User: The target is a thioredoxin family protein from an unclassified Oxalobacteraceae bacterium, with this sequence: MSILTLNADTLPRLQQWLRSDDLLVACLCAAWCDVCRDYRPQFEELAALHPDKHFLWIDIEDQSDLLGDIDVENFPTLLIQRSAHVAFFGSVQPGMQLADRLVQAQAALSGEELARMASSHAHEQQFHLRRRLDDAAA

The starting design is a 79-residue minibinder: NKEKRKELEEKLLKLLEYLVEKRFEDYSEEVIEEAEKELKKMMKEFLEENKDNLDYMSENQMYLRMYKIYRKYIKKVKK

The predicted pose of the binder on its target:
Amino acid sequence: MSILTLNADTLPRLQQWLRSDDLLVACLCAAWCDVCRDYRPQFEELAALHPDKHFLWIDIEDQSDLLGDIDVENFPTLLIQRSAHVAFFGSVQPGMQLADRLVQAQAALSGEELARMASSHAHEQQFHLRRRLDDAAA
Amino acid sequence: NKEKRKELEEKLLKLLEYLVEKRFEDYSEEVIEEAEKELKKMMKEFLEENKDNLDYMSENQMYLRMYKIYRKYIKKVKK
């Protein structure tokens, strides 16, 4: 499967992914938005280019409890995380090529570079999906 | 322009109605109608407060703002 859509049936697969240090790319979107519906096929193509990485689709309405008051200012919004760090959080212009360059750039960071980048974006670290799932379970 | 703003308001109202009817689908029509009435009021207040900026916001941004208004309403009312 090229991407995982987050729901109650797929949550165990996400939890499995989160036990690894593999790069995870999540797209935050909504079904009622045309840009999101148009972007999904591009996100699937991106995932097919990176079979060693994990690609997740999160509908913000369906997963509102998980996301809480996370501030999504536009669509699509990407959350890229690796290990204990959020490497990127932000809205992006639609397009597979831009997202592919972003994914490759985050995957190329050394562990030390990733940690430095995460330190300078401390606010975004709260968006790490492992932390979000732990908080929702408490 | 006025036609573009009217079209936007109609799209936002449809989103609000969708969100309310989905959330309260097991409730009476009176509950649904009250929620839609209150959210329409909140939508109109938002549009008036931001009238000078509306031409600079994309549809995505407007839909996201409506969703946030809807979330504020849902948090206010008991489940």

Where do they meet?

Reply: Both the structures and the binding outcomes here are computed, not measured. The site spans the target's W32 to V35, I60 to S64, and G68 to F75, mixing hydrophobic side chains, exposed loop backbone and many acidic residues. The binder faces it with helices 1 and 3.

User: Is R71I tolerated without loss of affinity?

Reply: No, affinity is predicted to fall. The binder's R71, on helix 3, hydrogen-bonds to the target's S64. With isoleucine there is no reliable docked arrangement to inspect, but a branched, greasy side chain may suit this polar edge poorly.

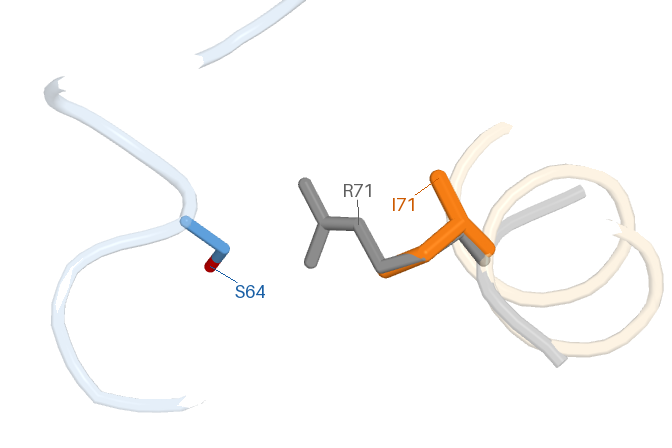
R71I beside the target's S64, with the old side chain in gray, the new one in orange and target residues in blue. Throughout, dashed lines are the polar contacts of just the one model drawn; the text counts only contacts that most of the models share.

User: Had the swap been R71Q, would the binder hold on more firmly?

Reply: No, about as firmly as before, by prediction. Glutamine also loses the bond to the target's S64, so that bond alone can hardly explain the isoleucine result. Staying polar may be enough. R71 remains.

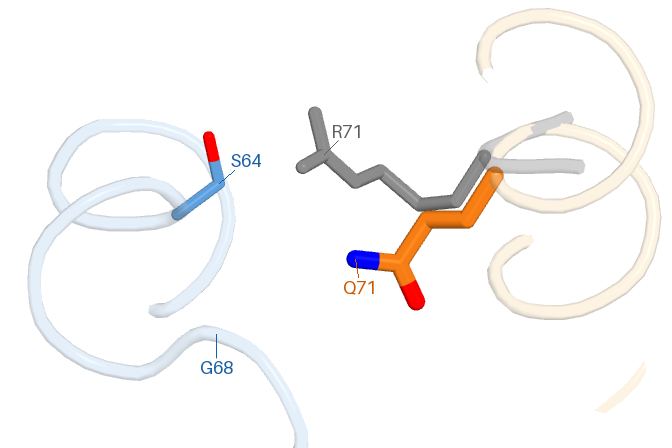
R71Q with the target's S64 and G68.

User: Does binding get worse or better with F24L?

Reply: Most likely neither, in the model. Neither side chain at this helix 1 position keeps contact with the target. Elsewhere, the binder's R23 and Y70 gain polar contacts with the target's E61, while its K68 loses a backbone hydrogen bond to V72. The swap is not kept.

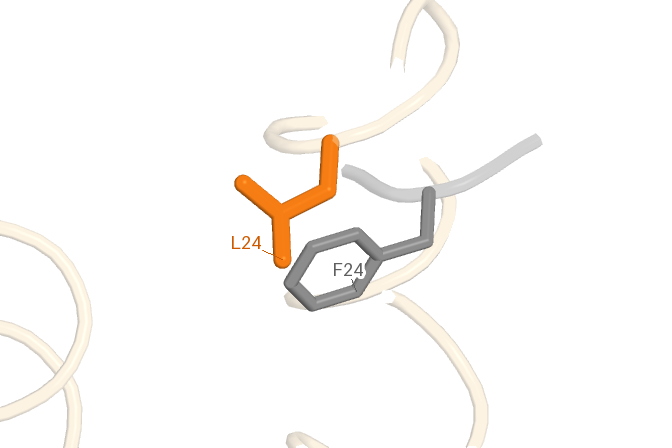
F24L, with no target residue near enough to draw.

User: Is Q61N tolerated?

Reply: No, predicted affinity drops. The binder's Q61, on helix 3, only grazes the target's E73 and N74, yet shortening it leaves the complex uncertain. Such light contacts don't explain the loss, though asparagine is generally less comfortable in a helix.

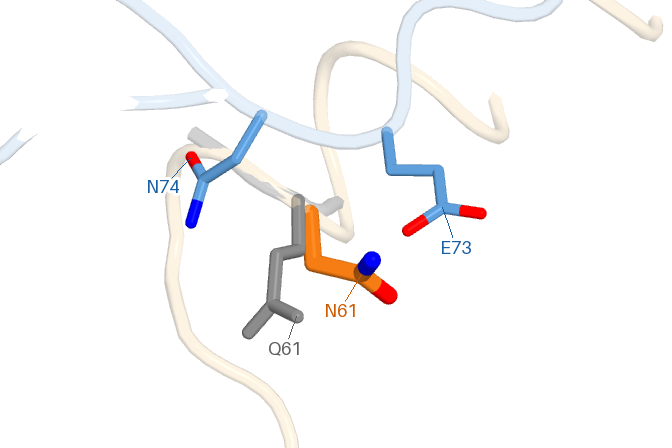
Q61N with the target's E73 and N74.

User: Would K22A give a firmer hold?

Reply: No, the computed hold is weaker. The binder's K22 reaches from helix 1 to form salt bridges with the target's E61 and D62. Alanine has neither the charge nor the reach, which probably explains why the model cannot place this candidate with confidence.

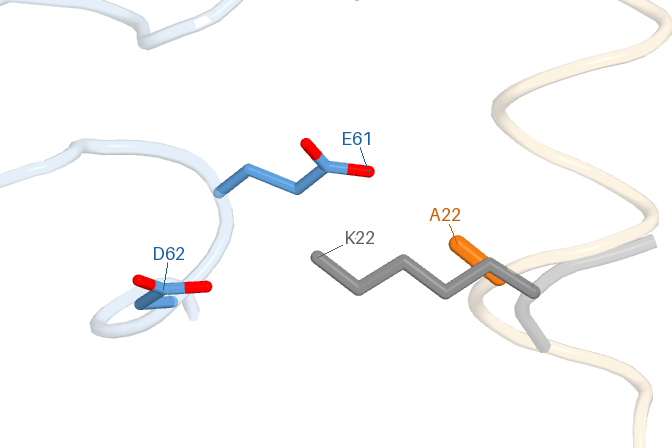
K22A with the target's E61 and D62.

User: Is binding worse or better with N60D+L64V?

Reply: Worse, the prediction says, and the placement is unreliable. On helix 3, the binder's N60 hydrogen-bonds to the target's N74 and the backbone of F75, while its L64 lies against V72 through F75. Aspartate brings negative charge to an acidic surface, and valine shortens a hydrophobic contact. Either could be responsible.

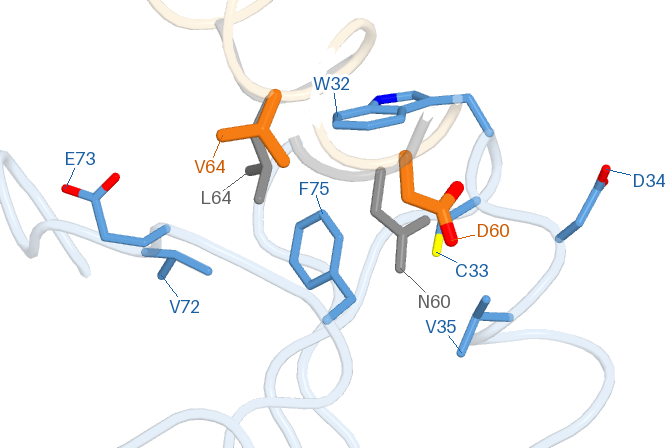
N60D+L64V with the target's W32 to V35, V72, E73 and F75.

User: Does affinity survive K22S+Y67K?

Reply: No, the predicted loss is large, with no dependable docking. Serine cannot make the salt bridges of the binder's K22. Lysine replaces helix 3's Y67, whose ring rests on the target's W32, I60 and E61 and whose hydroxyl bonds to the I60 backbone. The drop exceeds that of K22A, hinting that the ring matters, though Y67K is not isolated.

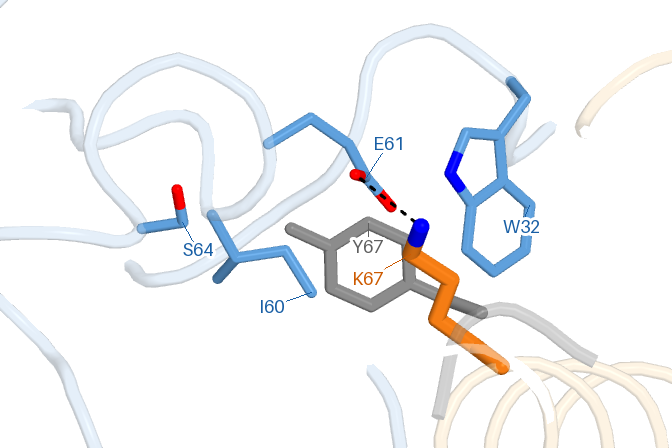
Y67K with the target's W32, I60, E61 and S64.

User: Would the binder grip more firmly with Y18R?

Reply: No, the modelled grip is about the same. The binder's Y18, on helix 1, leans on the target's W32, whereas arginine finds no lasting partner. The bond from the binder's R71 to S64 also goes, so both contacts look dispensable here. The starting design is still the running best.

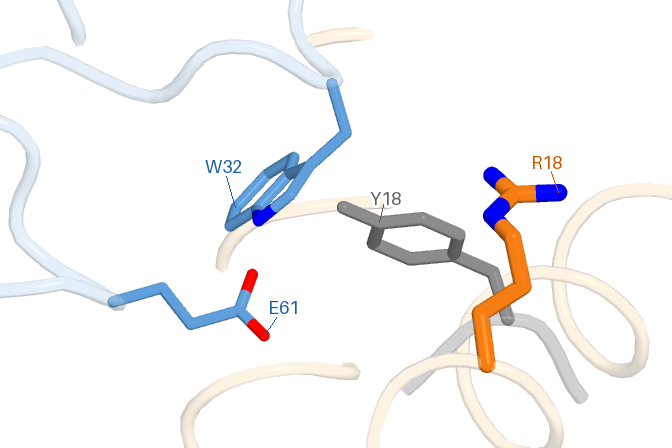
Y18R with the target's W32 and E61.

User: Does Y63Q make binding worse or better?

Reply: Better, the model suggests. At this helix 3 position, tyrosine and glutamine both sit against the target's W32, so the contacts don't explain the gain. A slimmer side chain may simply fit more easily beside the tryptophan. This candidate becomes the running best.

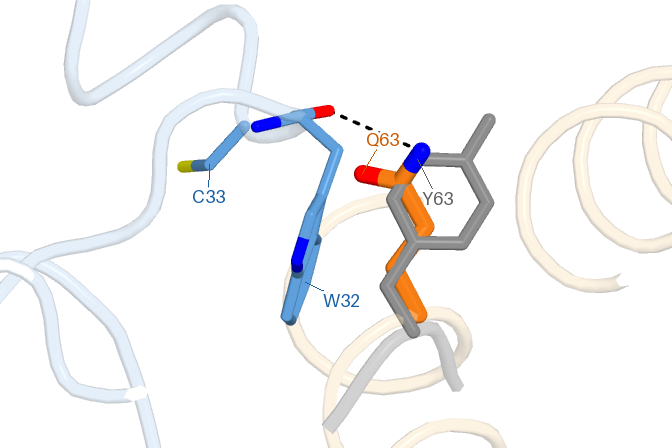
Y63Q with the target's W32 and C33.

User: Is N60P tolerated on top of that?

Reply: Yes, and predicted affinity even improves. In the running best, the binder's N60 touches only the target's V35, whereas proline nestles against C33, V35 and F75. Its compact nonpolar ring seems to suit that hydrophobic patch, and proline is often accepted near the start of a helix, as here. N60P is carried forward with Y63Q.

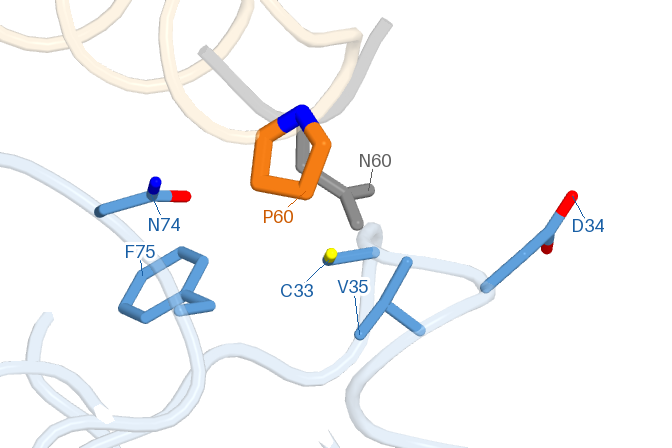
N60P with the target's C33, D34, V35, N74 and F75.

User: Would Q63M hold the target more firmly?

Reply: No, about as firmly, by prediction. The binder's Q63 now both touches the target's W32 and hydrogen-bonds to its backbone. Methionine trades that bond for contact with C33, and the binder's L19 loses touch with the target's E61. The exchange appears even, so glutamine stays.

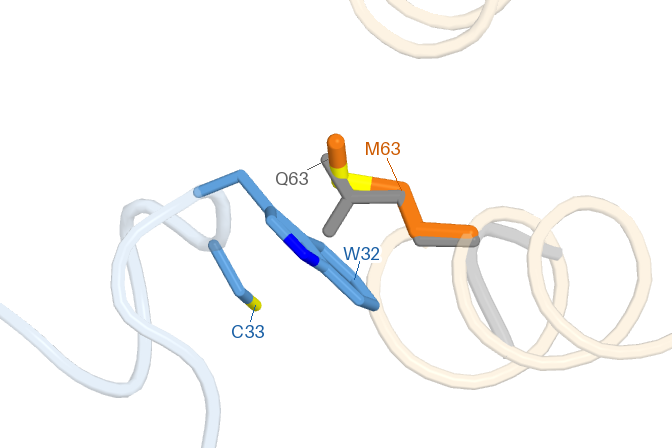
Q63M with the target's W32 and C33.

User: Is Q61E worse or better for binding?

Reply: Most likely neither, as computed. Glutamate rests on the target's N74 just as the binder's glutamine does. Taken with Q61N, this suggests that length or helix preference matters more here than charge. Q61 is retained.

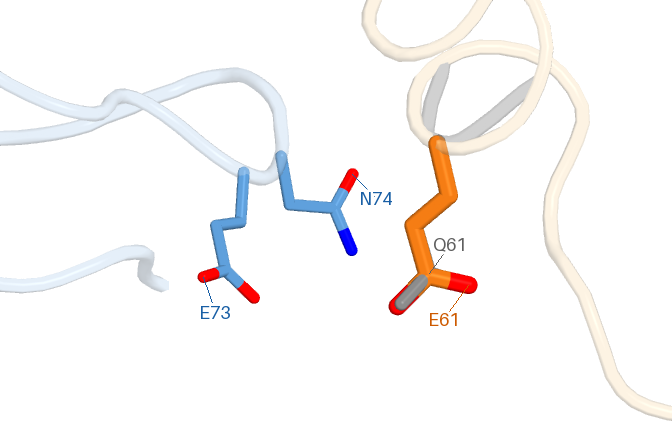
Q61E with the target's E73 and N74.

User: Is A35I+D52E tolerated without loss of affinity?

Reply: No, some affinity is expected to be lost. Both positions are on the binder's helix 2, and neither holds a contact with the target before or after, so the interface offers no explanation. The bulkier isoleucine might disturb the binder's own packing, but the swaps can't be separated.

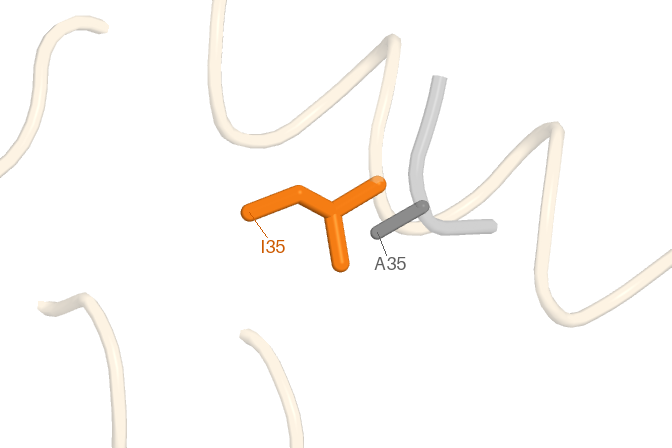
A35I, with no target residue within drawing range.

User: Had the swaps been L15F+P60I, would the hold be firmer?

Reply: No, it is predicted to be much weaker. On helix 1, phenylalanine meets the target's W32 as the binder's L15 does. At binder position 60, isoleucine keeps proline's partners and adds N74. Other contacts shift: the binder's Y18 gains a hydrogen bond to the target's E61 and its L64 reaches W32, but its L19, K22 and Q61 lose the target's E61, D62 and N74, respectively. Extra bulk at either position may push the helices out of place.

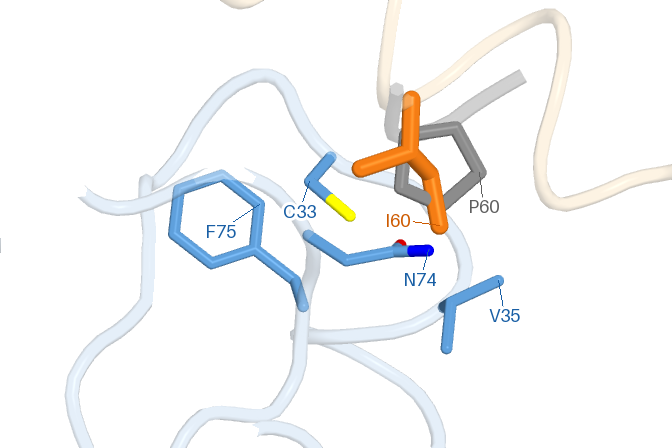
P60I with the target's C33, V35, N74 and F75.

User: Does binding get worse or better with L19E+Q63D?

Reply: Far worse in the prediction, with no trustworthy placement. The binder's L19, on helix 1, lies against the target's E61, so glutamate there invites repulsion. Aspartate at binder position 63 is shorter than glutamine and cannot donate a hydrogen bond to the target's W32 backbone. Both add negative charge facing an acidic site, and their shares of the loss are unknown.

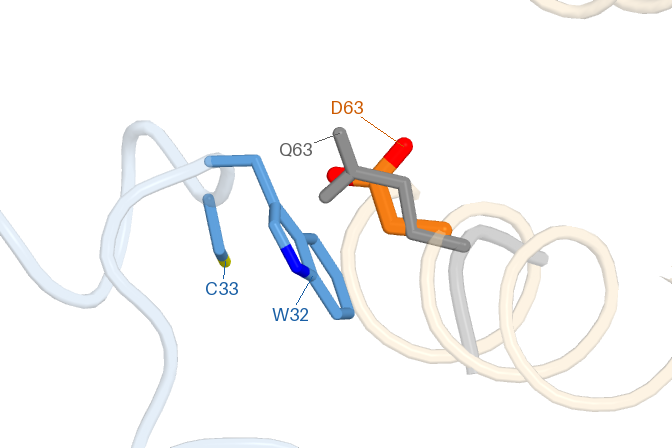
Q63D with the target's W32 and C33.

User: Is K68A tolerated?

Reply: Yes, with predicted affinity unchanged. The binder's K68, on helix 3, forms salt bridges with the target's D71 and E73 and bonds to the V72 backbone, and alanine gives up all of these. Water may compete for such charge pairs, leaving little net benefit. The running best keeps K68.

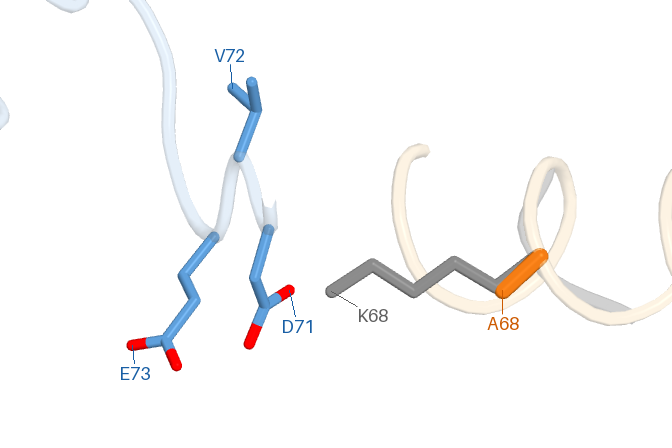
K68A with the target's D71, V72 and E73.

User: Would S28P+Y67W make the binder hold on more firmly?

Reply: Yes, more firmly, according to the model. Binder position 28 is in a loop and has no lasting target contact either way. At position 67, tryptophan keeps tyrosine's contacts with the target's W32, I60 and E61 and extends to S64. The binder's Y18 gains packing and a hydrogen bond with the target's E61, while its K11 and K22 lose salt bridges to D34 and D62. The broader ring is a plausible cause, but proline could help by stiffening the loop. Both swaps join the running best.

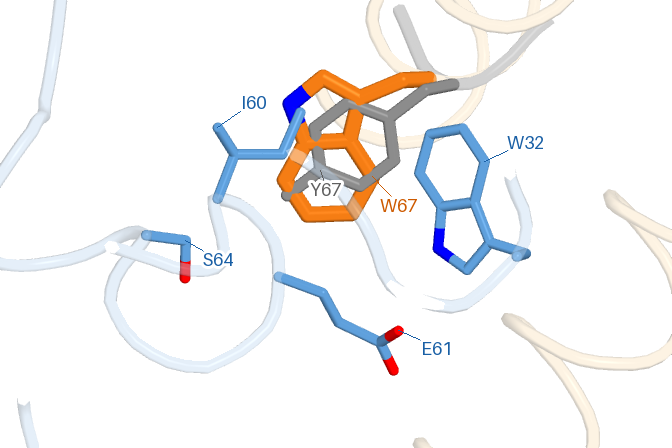
Y67W with the target's W32, I60, E61 and S64.

User: Is binding worse or better with K68R?

Reply: Most likely neither, by prediction. The binder's K68 now pairs with the target's D71 alone, and arginine pairs with both D71 and E73. As with alanine, altering these salt bridges seems to matter little, so lysine stays.

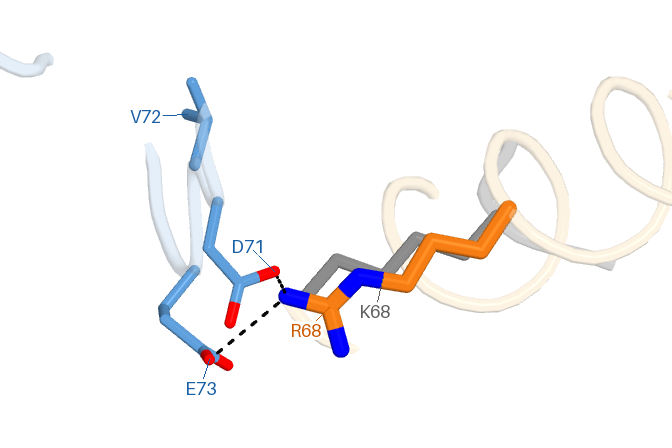
K68R with the target's D71, V72 and E73.

User: Which design is best overall?

Reply: The one carrying S28P+N60P+Y63Q+Y67W. It is predicted to bind far better than the start, with a confidently modelled interface. Its sequence is: NKEKRKELEEKLLKLLEYLVEKRFEDYPEEVIEEAEKELKKMMKEFLEENKDNLDYMSEPQMQLRMWKIYRKYIKKVKK

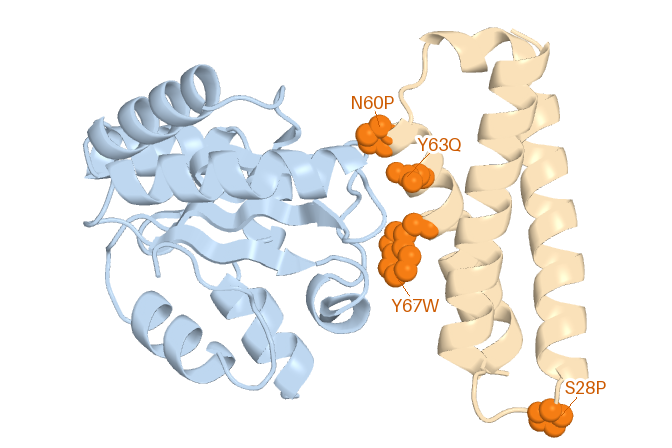
The whole final complex, with the target in pale blue, the binder in pale orange and the side chains that differ from the start as orange spheres.

User: What does this target want from a binder?

Reply: The predictions favor well-fitted packing along the binder's helix 3. That means compact P60 against the target's C33, V35 and F75, and a slim glutamine or methionine at position 63 against W32. L64 covers the target's V72 to F75, and a broad aromatic at position 67 spans W32, I60, E61 and S64, although those two binder positions are only swapped in pairs.

From helix 1, the predictions favor a positive K22 beside the target's E61, with L15 on W32 and L19 on E61. Binder position 61 accepts glutamine or glutamate, position 71 seems to prefer a polar side chain, and positions 18 and 68 tolerate the swaps tried.

They argue against removing K22, shortening Q61 to asparagine, or putting isoleucine at position 71. Less certainly, because the evidence comes from paired swaps, they discourage acids at binder positions 19, 60 and 63, extra bulk at 15 and 60, and losing the ring at 67.